Biochemist: The target is a leucine-rich repeat protein from Methanobrevibacter sp.: MTIDELHIKLDLQYENKINILKDVAIKCNEGYLFIDSSNGHCYLFDKNGNEDDIKKIKSIGEDAFAYCENLESIEIPDSVKSIGIDAFWFCKNLKSIIIPDSVTSIRNFTFLGCTNLKSLTFKRKTIDQVKAMRNYPFGIKDESIIRCI

The starting binder is a nanobody: QVQLVESGGGSVQAGGSLRLSCAASGSVSGFLMLGWFRQAPGKEREGVAALLIKDGDKYYADSVKGRFTVSLDNAKNTVYLQMNSLKPEDTALYYCAAVGLKSVSGGGKTLVFYWGQGTQVTVSA

Folding the sequences together gives this model.
């Protein structure tokens, strides 16, 4: 589901907004975190179902996406400073993830069970800066998937 | 409900060795992962070592690579952590963990975590 498709659905079913968000988004302390399936972009909806500022998301919590079979790509918001160790455990269909420069460390266990991961991309870093990060190569066996933009 | 019981913690001097054991109350063959975590005072819990049951792949924290070894005895349903060349920074409460799957409403599955009580490891300089 794309963000445009979600907007249409929420407008058509205004009285059912929370049930729709519970079905298509990840519940978090700030409300509902929706990931656009076409580009991996994240959107925040508050507990009333209204779109909110994604910059309120400061961390990806423990087990946030654990065993999420529907997650194929994600661009982690630039406001995120930490990723829980098991946040992506067993995301079997995750192919692509983009890490913001605000995230300064990644554990060897972060991508445990991500057997189809084909791109781990770091924003606003050189490859030498990524190789100097603690725990490089982050448990990734095929280092050629580690990229910079 | 699976219960995990750790043993083998204690005090050693730097350079020493310890072996931690974690006995599971039932078969471990249905789990996705068995492993070890640790927490030092004032610090976040961190992963130490993990074994993926399906393919036998092993994962280690960078700080323990080459010094620690995780292993499984299927007949005893027991996972071990062999800790060699111990350093003061290895001092922590060590937890055994297991990860399995459970069914949820709507026909999906989610992870379930089982934790042991923890066993203390103290390494003096």
């Amino acid at each position: 589901m794309t963000i445009d498709e979600l907007h249409i659905k929420l407008d058509l079913q205004y009285e059912n907004k929370i049930n729709i968000l519970k079905d298509v988004a990840i519940k978090c302390n700030e409300g509902y975190l929706f990931i656009d399936s076409s580009n991996g972009h994240c959107y925040l909806f508050d507990k009333n179902g209204n779109e909110d500022d994604i910059k309120k998301i400061k961390s990806i919590g423990e087990d946030a996406f654990a065993y999420c079979e529907n997650l194929e790509s994600i661009e982690i918001p630039d406001s995120v400073k930490s990723i829980g160790i098991d946040a992506f455990w067993f995301c079997k269909n995750l192919k692509s993830i983009i890490i913001p420069d605000s995230v300064t460390s990644i554990r060897n266990f972060t991508f445990l069970g991500c057997t189809n991961l084909k791109s781990l991309t770091f924003k606003r870093k050189t490859i030498d800066q990524v190789k100097a990060m603690r725990n490089y190569p982050f448990g990734i066996k095929d280092e050629s998937i580690i990229r910079c933009i | 409900q699976v219960q995990l019981v750790e043993s083998g913690g204690g005090s050693v001097q730097a350079g020493g060795s310890l072996r931690l054991s974690c006995a599971a109350s039932g078969s471990v063959s249905g789990f996705l992962m068995l492993g070890w975590f640790r927490q030092a005072p004032g610090k976040e819990r961190e992963g130490v070592a993990a074994l993926l049951i399906k393919d036998g792949d092993k994962y280690y924290a960078d700080s323990v690579k080459g010094r620690f070894t995780v292993s499984l005895d299927n007949a005893k349903n027991t996972v071990y952590l062999q800790m060699n060349s111990l350093k003061p920074e290895d001092t922590a409460l060590y937890y055994c963990a297991a990860v399995g799957l459970k069914s949820v409403s709507g026909g999906g599955k989610t992870l379930v975590f089982y934790w042991g009580q923890g066993t203390q490891v103290t390494v003096s300089a």

Numbering each chain sequentially, where do they meet?

Structural biologist: On target loops bearing aromatic Y67, W89, F90 and F109, flanked by acidic D86 and basic K141. All three CDRs and some framework residues take part. Every structure and effect here is predicted, and none is measured.

Biochemist: Take the start as the incumbent. Its D57 forms a salt bridge with target K141, K109 meets target Y67, and L111 meets target A66, Y67 and F90. Characterise D57F/K109R/L111F.

Structural biologist: Predicted binding is impaired. F57 has no stable partner, R109 only grazes Y67, and F111 and framework F37 add target W89 and F109, respectively. The lost salt bridge may outweigh those gains.

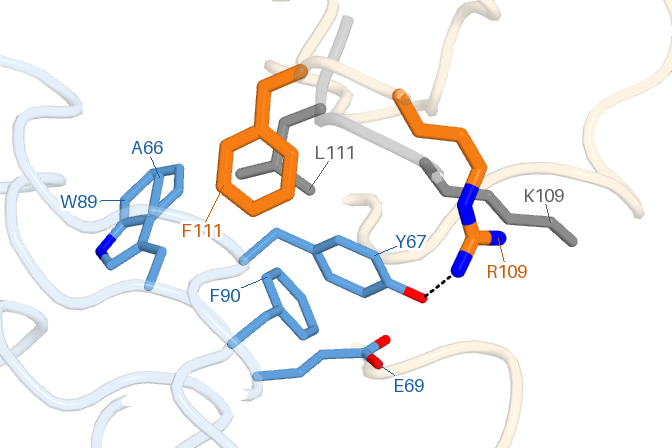
L111F and K109R near target A66, Y67, W89 and F90, with old side chains gray, new ones orange and target residues blue. These views use one predicted model apiece and draw its polar contacts as dashes; a bond that most other predictions lack is treated as absent in the text.

Biochemist: Binder L32 touches target F90, while A50 and Y59 meet target F109, Y59 also reaching target L112. Does L32F/A50H/Y59I bind better?

Structural biologist: No, far worse by prediction, with no reliable pose. Histidine may crowd the space alanine fits, but the mutations cannot be separated.

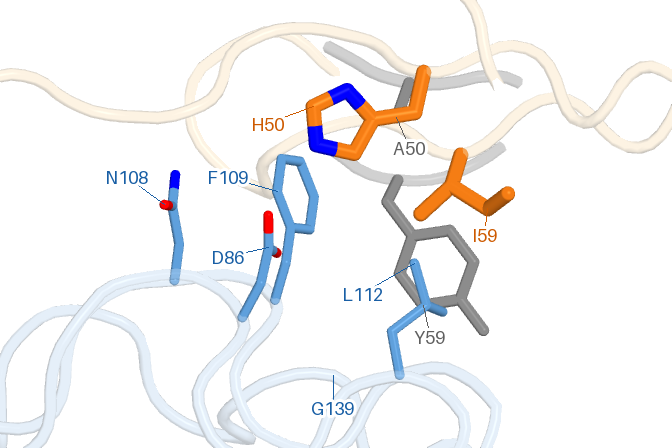
Y59I and A50H near target N108, F109 and L112.

Biochemist: How does L52V/V99W/L111I compare? Binder L52 contacts target F90 and L112, V99 contacts W89, and L111 contacts A66, Y67 and F90.

Structural biologist: It falls far short in predicted affinity, and its placement is uncertain. All three remain hydrophobic, suggesting that shape matters too.

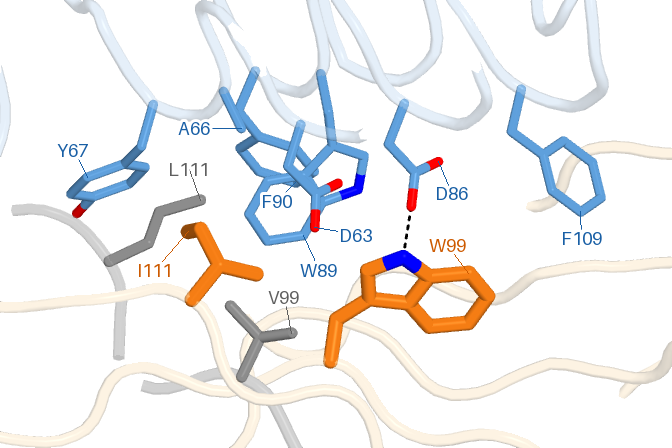
L111I and V99W near target Y67, W89 and F90.

Biochemist: Characterise V112Y, at a CDR3 position without stable target contact.

Structural biologist: Modelled binding is impaired. Tyrosine finds no partner either, so the contacts leave this unexplained.

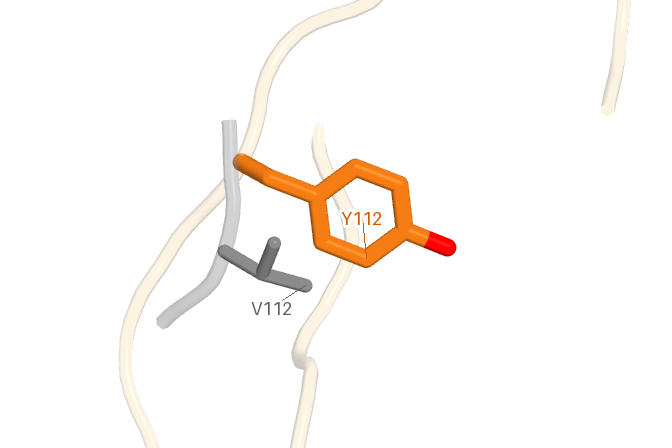
V112Y, with no target residue close enough to draw.

Biochemist: Does Y59V/V99Y/L101G bind better? Those positions touch target F109 and L112, W89, and Y67, respectively.

Structural biologist: No, it is predicted to be far worse and has no dependable pose. Shrinking two side chains probably removes packing, while tyrosine may crowd W89.

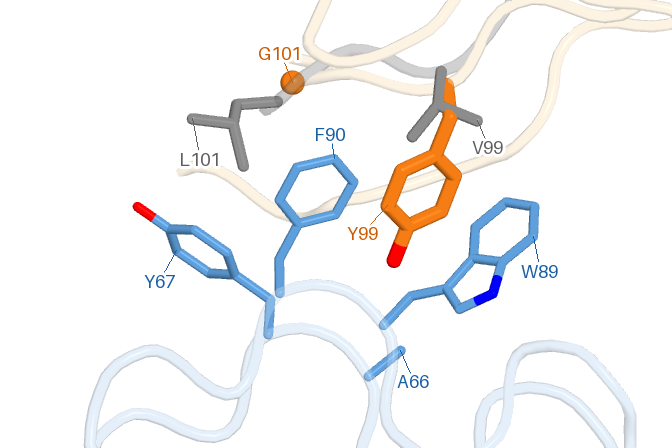
V99Y and L101G, overlaid on the incumbent's pose, near target Y67 and W89.

Biochemist: How does Y59W/K109V/T110L compare? Binder Y59 lies against target F109 and L112; K109 contacts target Y67, which T110 just brushes.

Structural biologist: Its computed affinity falls far short. Without a credible pose, I cannot assign blame, though tryptophan may be too broad at 59.

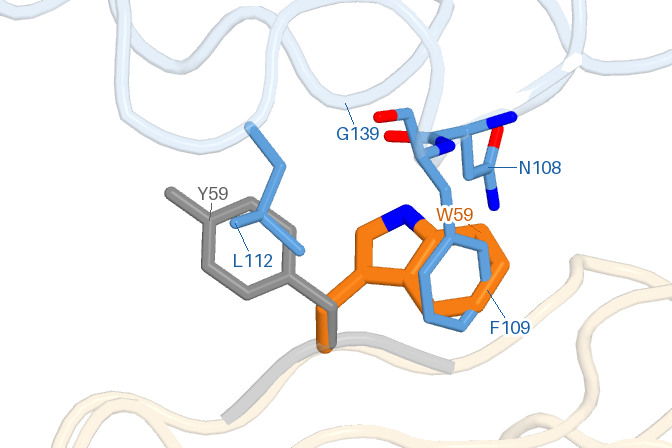
Y59W, overlaid on the incumbent's pose, near target F109, L112 and G139.

Biochemist: Characterise I53L/D57W/F113K. Binder I53 has no stable contact, D57 pairs with target K141, and F113 rests against target D86 and W89.

Structural biologist: Predicted binding improves, making this the incumbent. L53 remains unengaged and W57 lies against K141. K113 forms salt bridges with target D63 and D86 while still touching W89. Framework F37 gains target F109, and G47 a backbone hydrogen bond to target N108. Lysine plausibly suits this site, offering charge to the acids and methylenes to the ring, but the credit is shared.

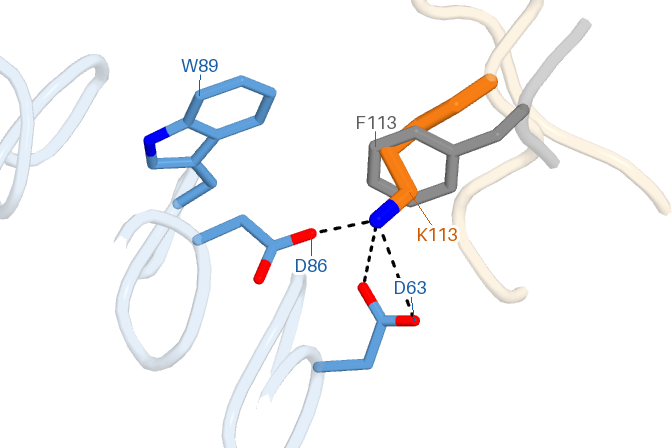
F113K near target D63, D86 and W89.

Biochemist: Does L32F/L101G/K109R bind better? Binder L32 meets target F90; L101 meets target Y67, which K109 now only grazes.

Structural biologist: No, far worse in the prediction, with no trustworthy pose. Glycine presumably gives up the packing against Y67, though the other mutations may contribute.

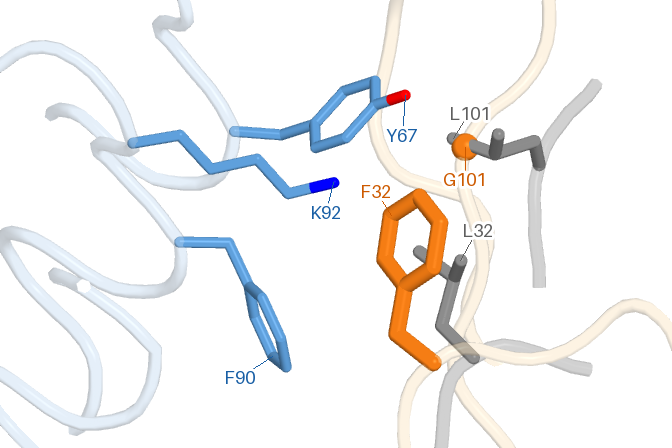
L32F and L101G near target Y67 and F90.

Biochemist: How does L52P/T110N/K113R compare? Binder L52 touches target F90 and L112, T110 nothing consistently, and K113 the two acids and W89.

Structural biologist: It falls far short in modelled affinity. P52 keeps its partners and N110 has none; R113 holds both acids but loses W89. The pose shifts: binder L32 trades F90 for Y67 and W89, M33 loses F90, and F37 loses W89. That disturbed aromatic packing may be the cost.

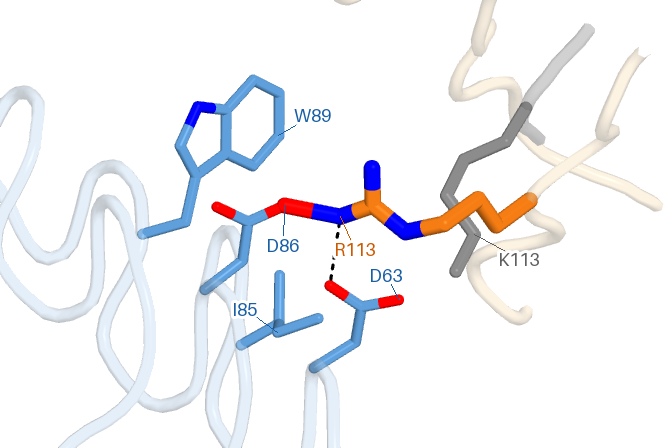
K113R near target D63, D86 and W89.

Biochemist: Characterise L101F/T110D/K113T. Binder L101 contacts target Y67, T110 is unengaged, and K113 contacts target D63, D86 and W89.

Structural biologist: Predicted binding is severely impaired, and no pose is convincing. Threonine cannot form lysine's salt bridges, a plausible contributor.

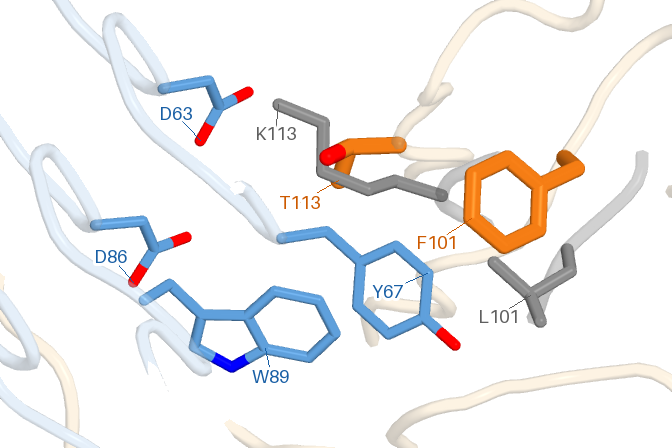
K113T and L101F near target D63, Y67, D86 and W89.

Biochemist: Does L32G/L101M/K113N bind better? It alters the partners of target F90, Y67 and that acidic pair.

Structural biologist: No, it is expected to bind far worse, and its orientation is unresolved. Losing both a hydrophobic side chain and the positive charge could explain that.

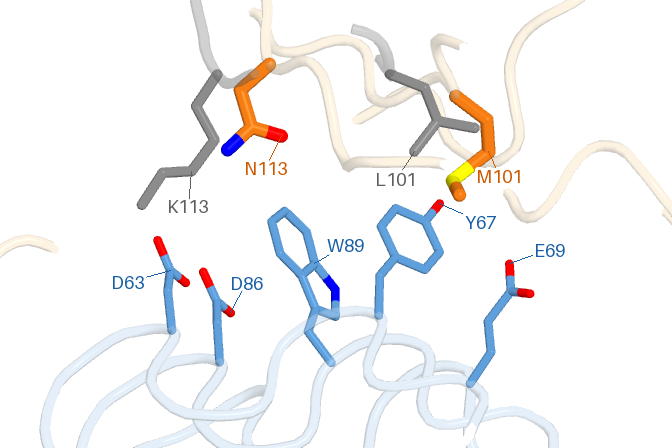
K113N and L101M near target D63, Y67 and D86.

Biochemist: How does L32F alone compare, at the CDR1 contact with target F90?

Structural biologist: It falls far short in predicted affinity. F32 still touches F90, and binder R45 and K113 gain salt bridges with target E62, but F37 loses W89. The ring may displace the binder. This mutation could also account for much of the loss in earlier variants containing it.

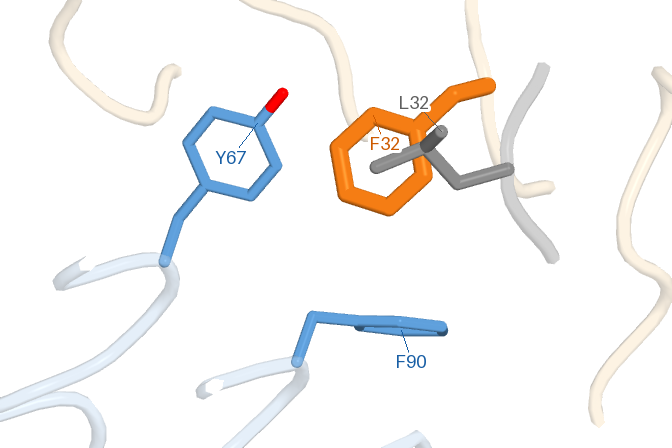
L32F near target Y67 and F90.

Biochemist: Characterise L32Y/L101Y/K109L. Binder L32 contacts target F90, and the others meet Y67, K109 only faintly.

Structural biologist: Computed binding is severely impaired, with no reliable placement. That fits a poor tolerance for rings at 32, without isolating it.

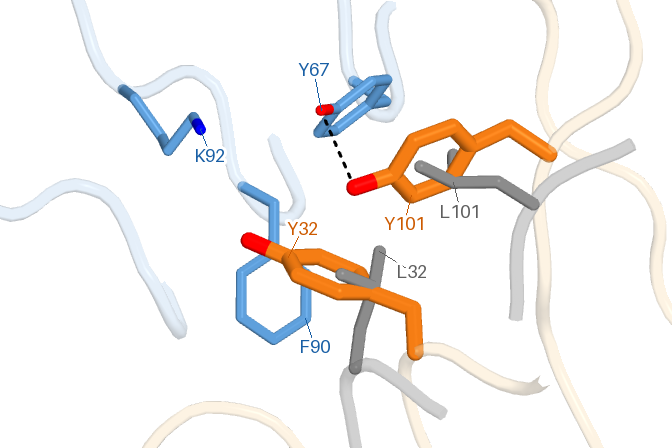
L32Y and L101Y near target Y67 and F90.

Biochemist: Does K113R alone bind better? The lysine bridges target D63 and D86 beside W89.

Structural biologist: No, far worse by prediction. Arginine keeps D63 and W89 but loses the D86 bridge; binder F37 gains D86, and L111 loses A66. In both arginine variants the charge survives but some contacts go, suggesting the broader tip fits poorly.

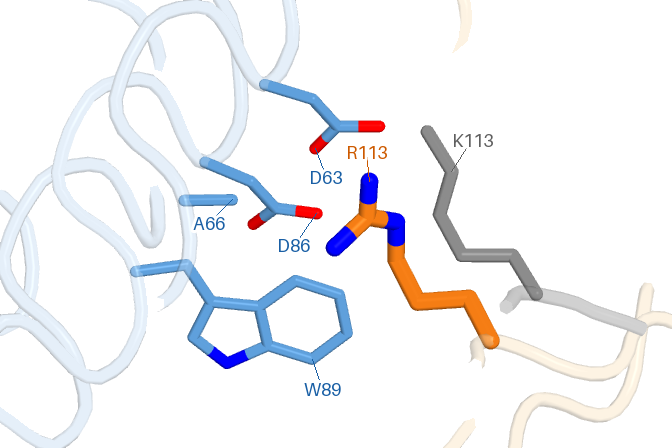
K113R near target D63, D86 and W89.

Biochemist: How does G108I compare? This CDR3 glycine has no stable target contact.

Structural biologist: It outperforms the incumbent in predicted affinity and replaces it. Isoleucine has no stable contact either, so the contacts offer no explanation. It might stiffen the loop, but that is conjecture.

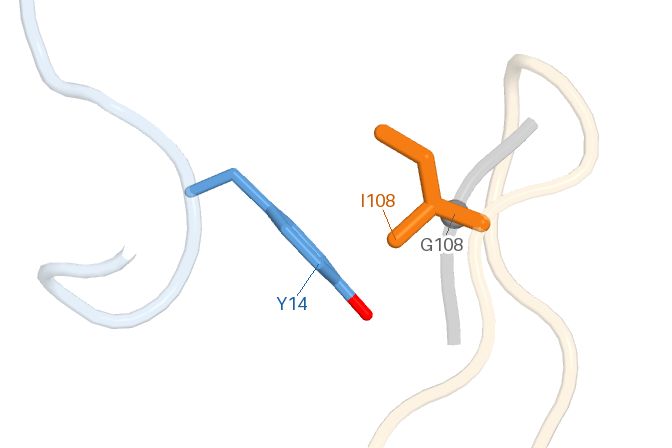
G108I near target Y14.

Biochemist: Characterise L52P/K109H/L111F. Binder L52 now skims target F90, L112 and G113, K109 skims Y67, and L111 sits against Y67 and W89.

Structural biologist: Predicted binding is severely impaired, leaving no dependable pose. Proline may distort CDR2, or phenylalanine crowd the target's rings; neither is isolated.

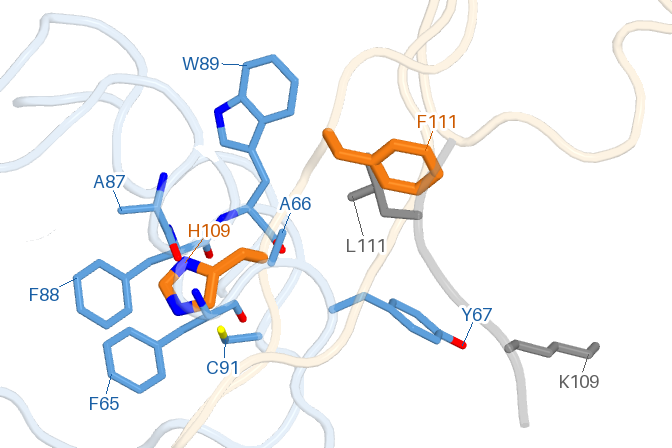
L111F and K109H, overlaid on the incumbent's pose, near target A66, Y67 and W89.

Biochemist: Does the reversion W57D bind better? The tryptophan lies against target L112 and K141.

Structural biologist: No, predicted binding is worse. D57 makes no stable contact, not even its original salt bridge. Binder L111 gains F90, but D55 loses its bridge to K141, Y59 loses P137, and R45 its backbone hydrogen bond to target R107. Tryptophan's large face probably steadies this edge, where phenylalanine earlier found no lasting partner.

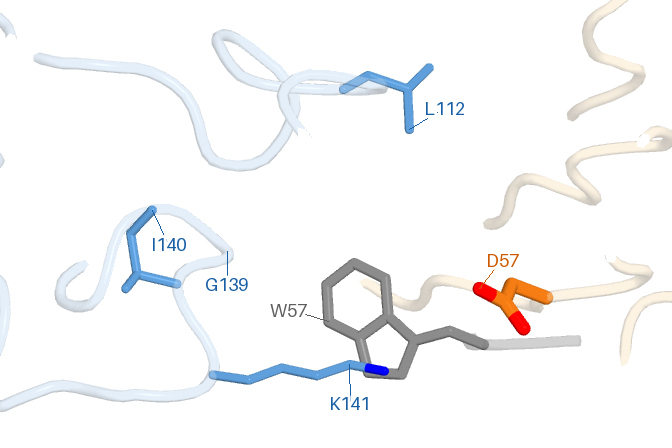
W57D near target L112, G139 and K141.

Biochemist: Which design is best overall?

Structural biologist: The one carrying I53L/D57W/G108I/F113K, with a confidently modelled interface and far better predicted binding than the start: QVQLVESGGGSVQAGGSLRLSCAASGSVSGFLMLGWFRQAPGKEREGVAALLLKDGWKYYADSVKGRFTVSLDNAKNTVYLQMNSLKPEDTALYYCAAVGLKSVSGGIKTLVKYWGQGTQVTVSA

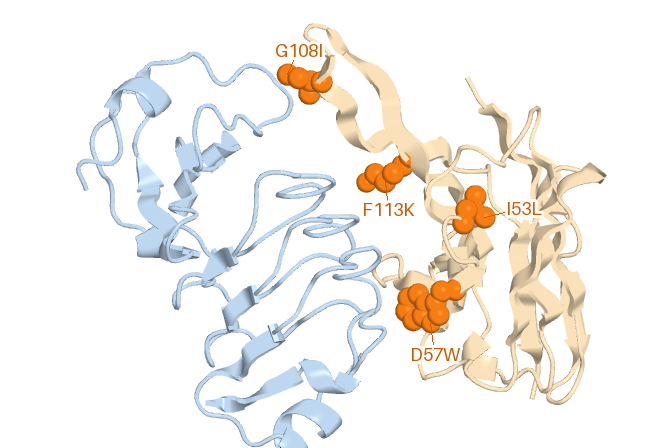
The final complex, target pale blue and binder pale orange, with side chains changed from the start as orange spheres.

Biochemist: What does this target want from a binder?

Structural biologist: The predictions favor closely fitted hydrophobic side chains around its aromatics: binder L32 and M33 on F90, M33, F37, V99 and L111 on W89, and L101 and L111 on Y67. Binder F37, A50 and Y59 cover target F109, with Y59 also hydrogen-bonding to the backbone of target G139.

Around that core, they favor lysine at binder 113 for target D63 and D86, and tryptophan at 57 against target L112 and K141. Binder D55 pairs with K141, framework E44 with target R107, and R45 and G47 make backbone hydrogen bonds to target R107 and N108. Isoleucine at binder 108 helps without an evident contact.

They disfavor phenylalanine at binder 32, arginine at 113, tyrosine at 112 and a return to aspartate at 57. Rings at 99, proline at 52 and replacements for Y59 or L101 also warrant caution, although those appear only alongside other mutations.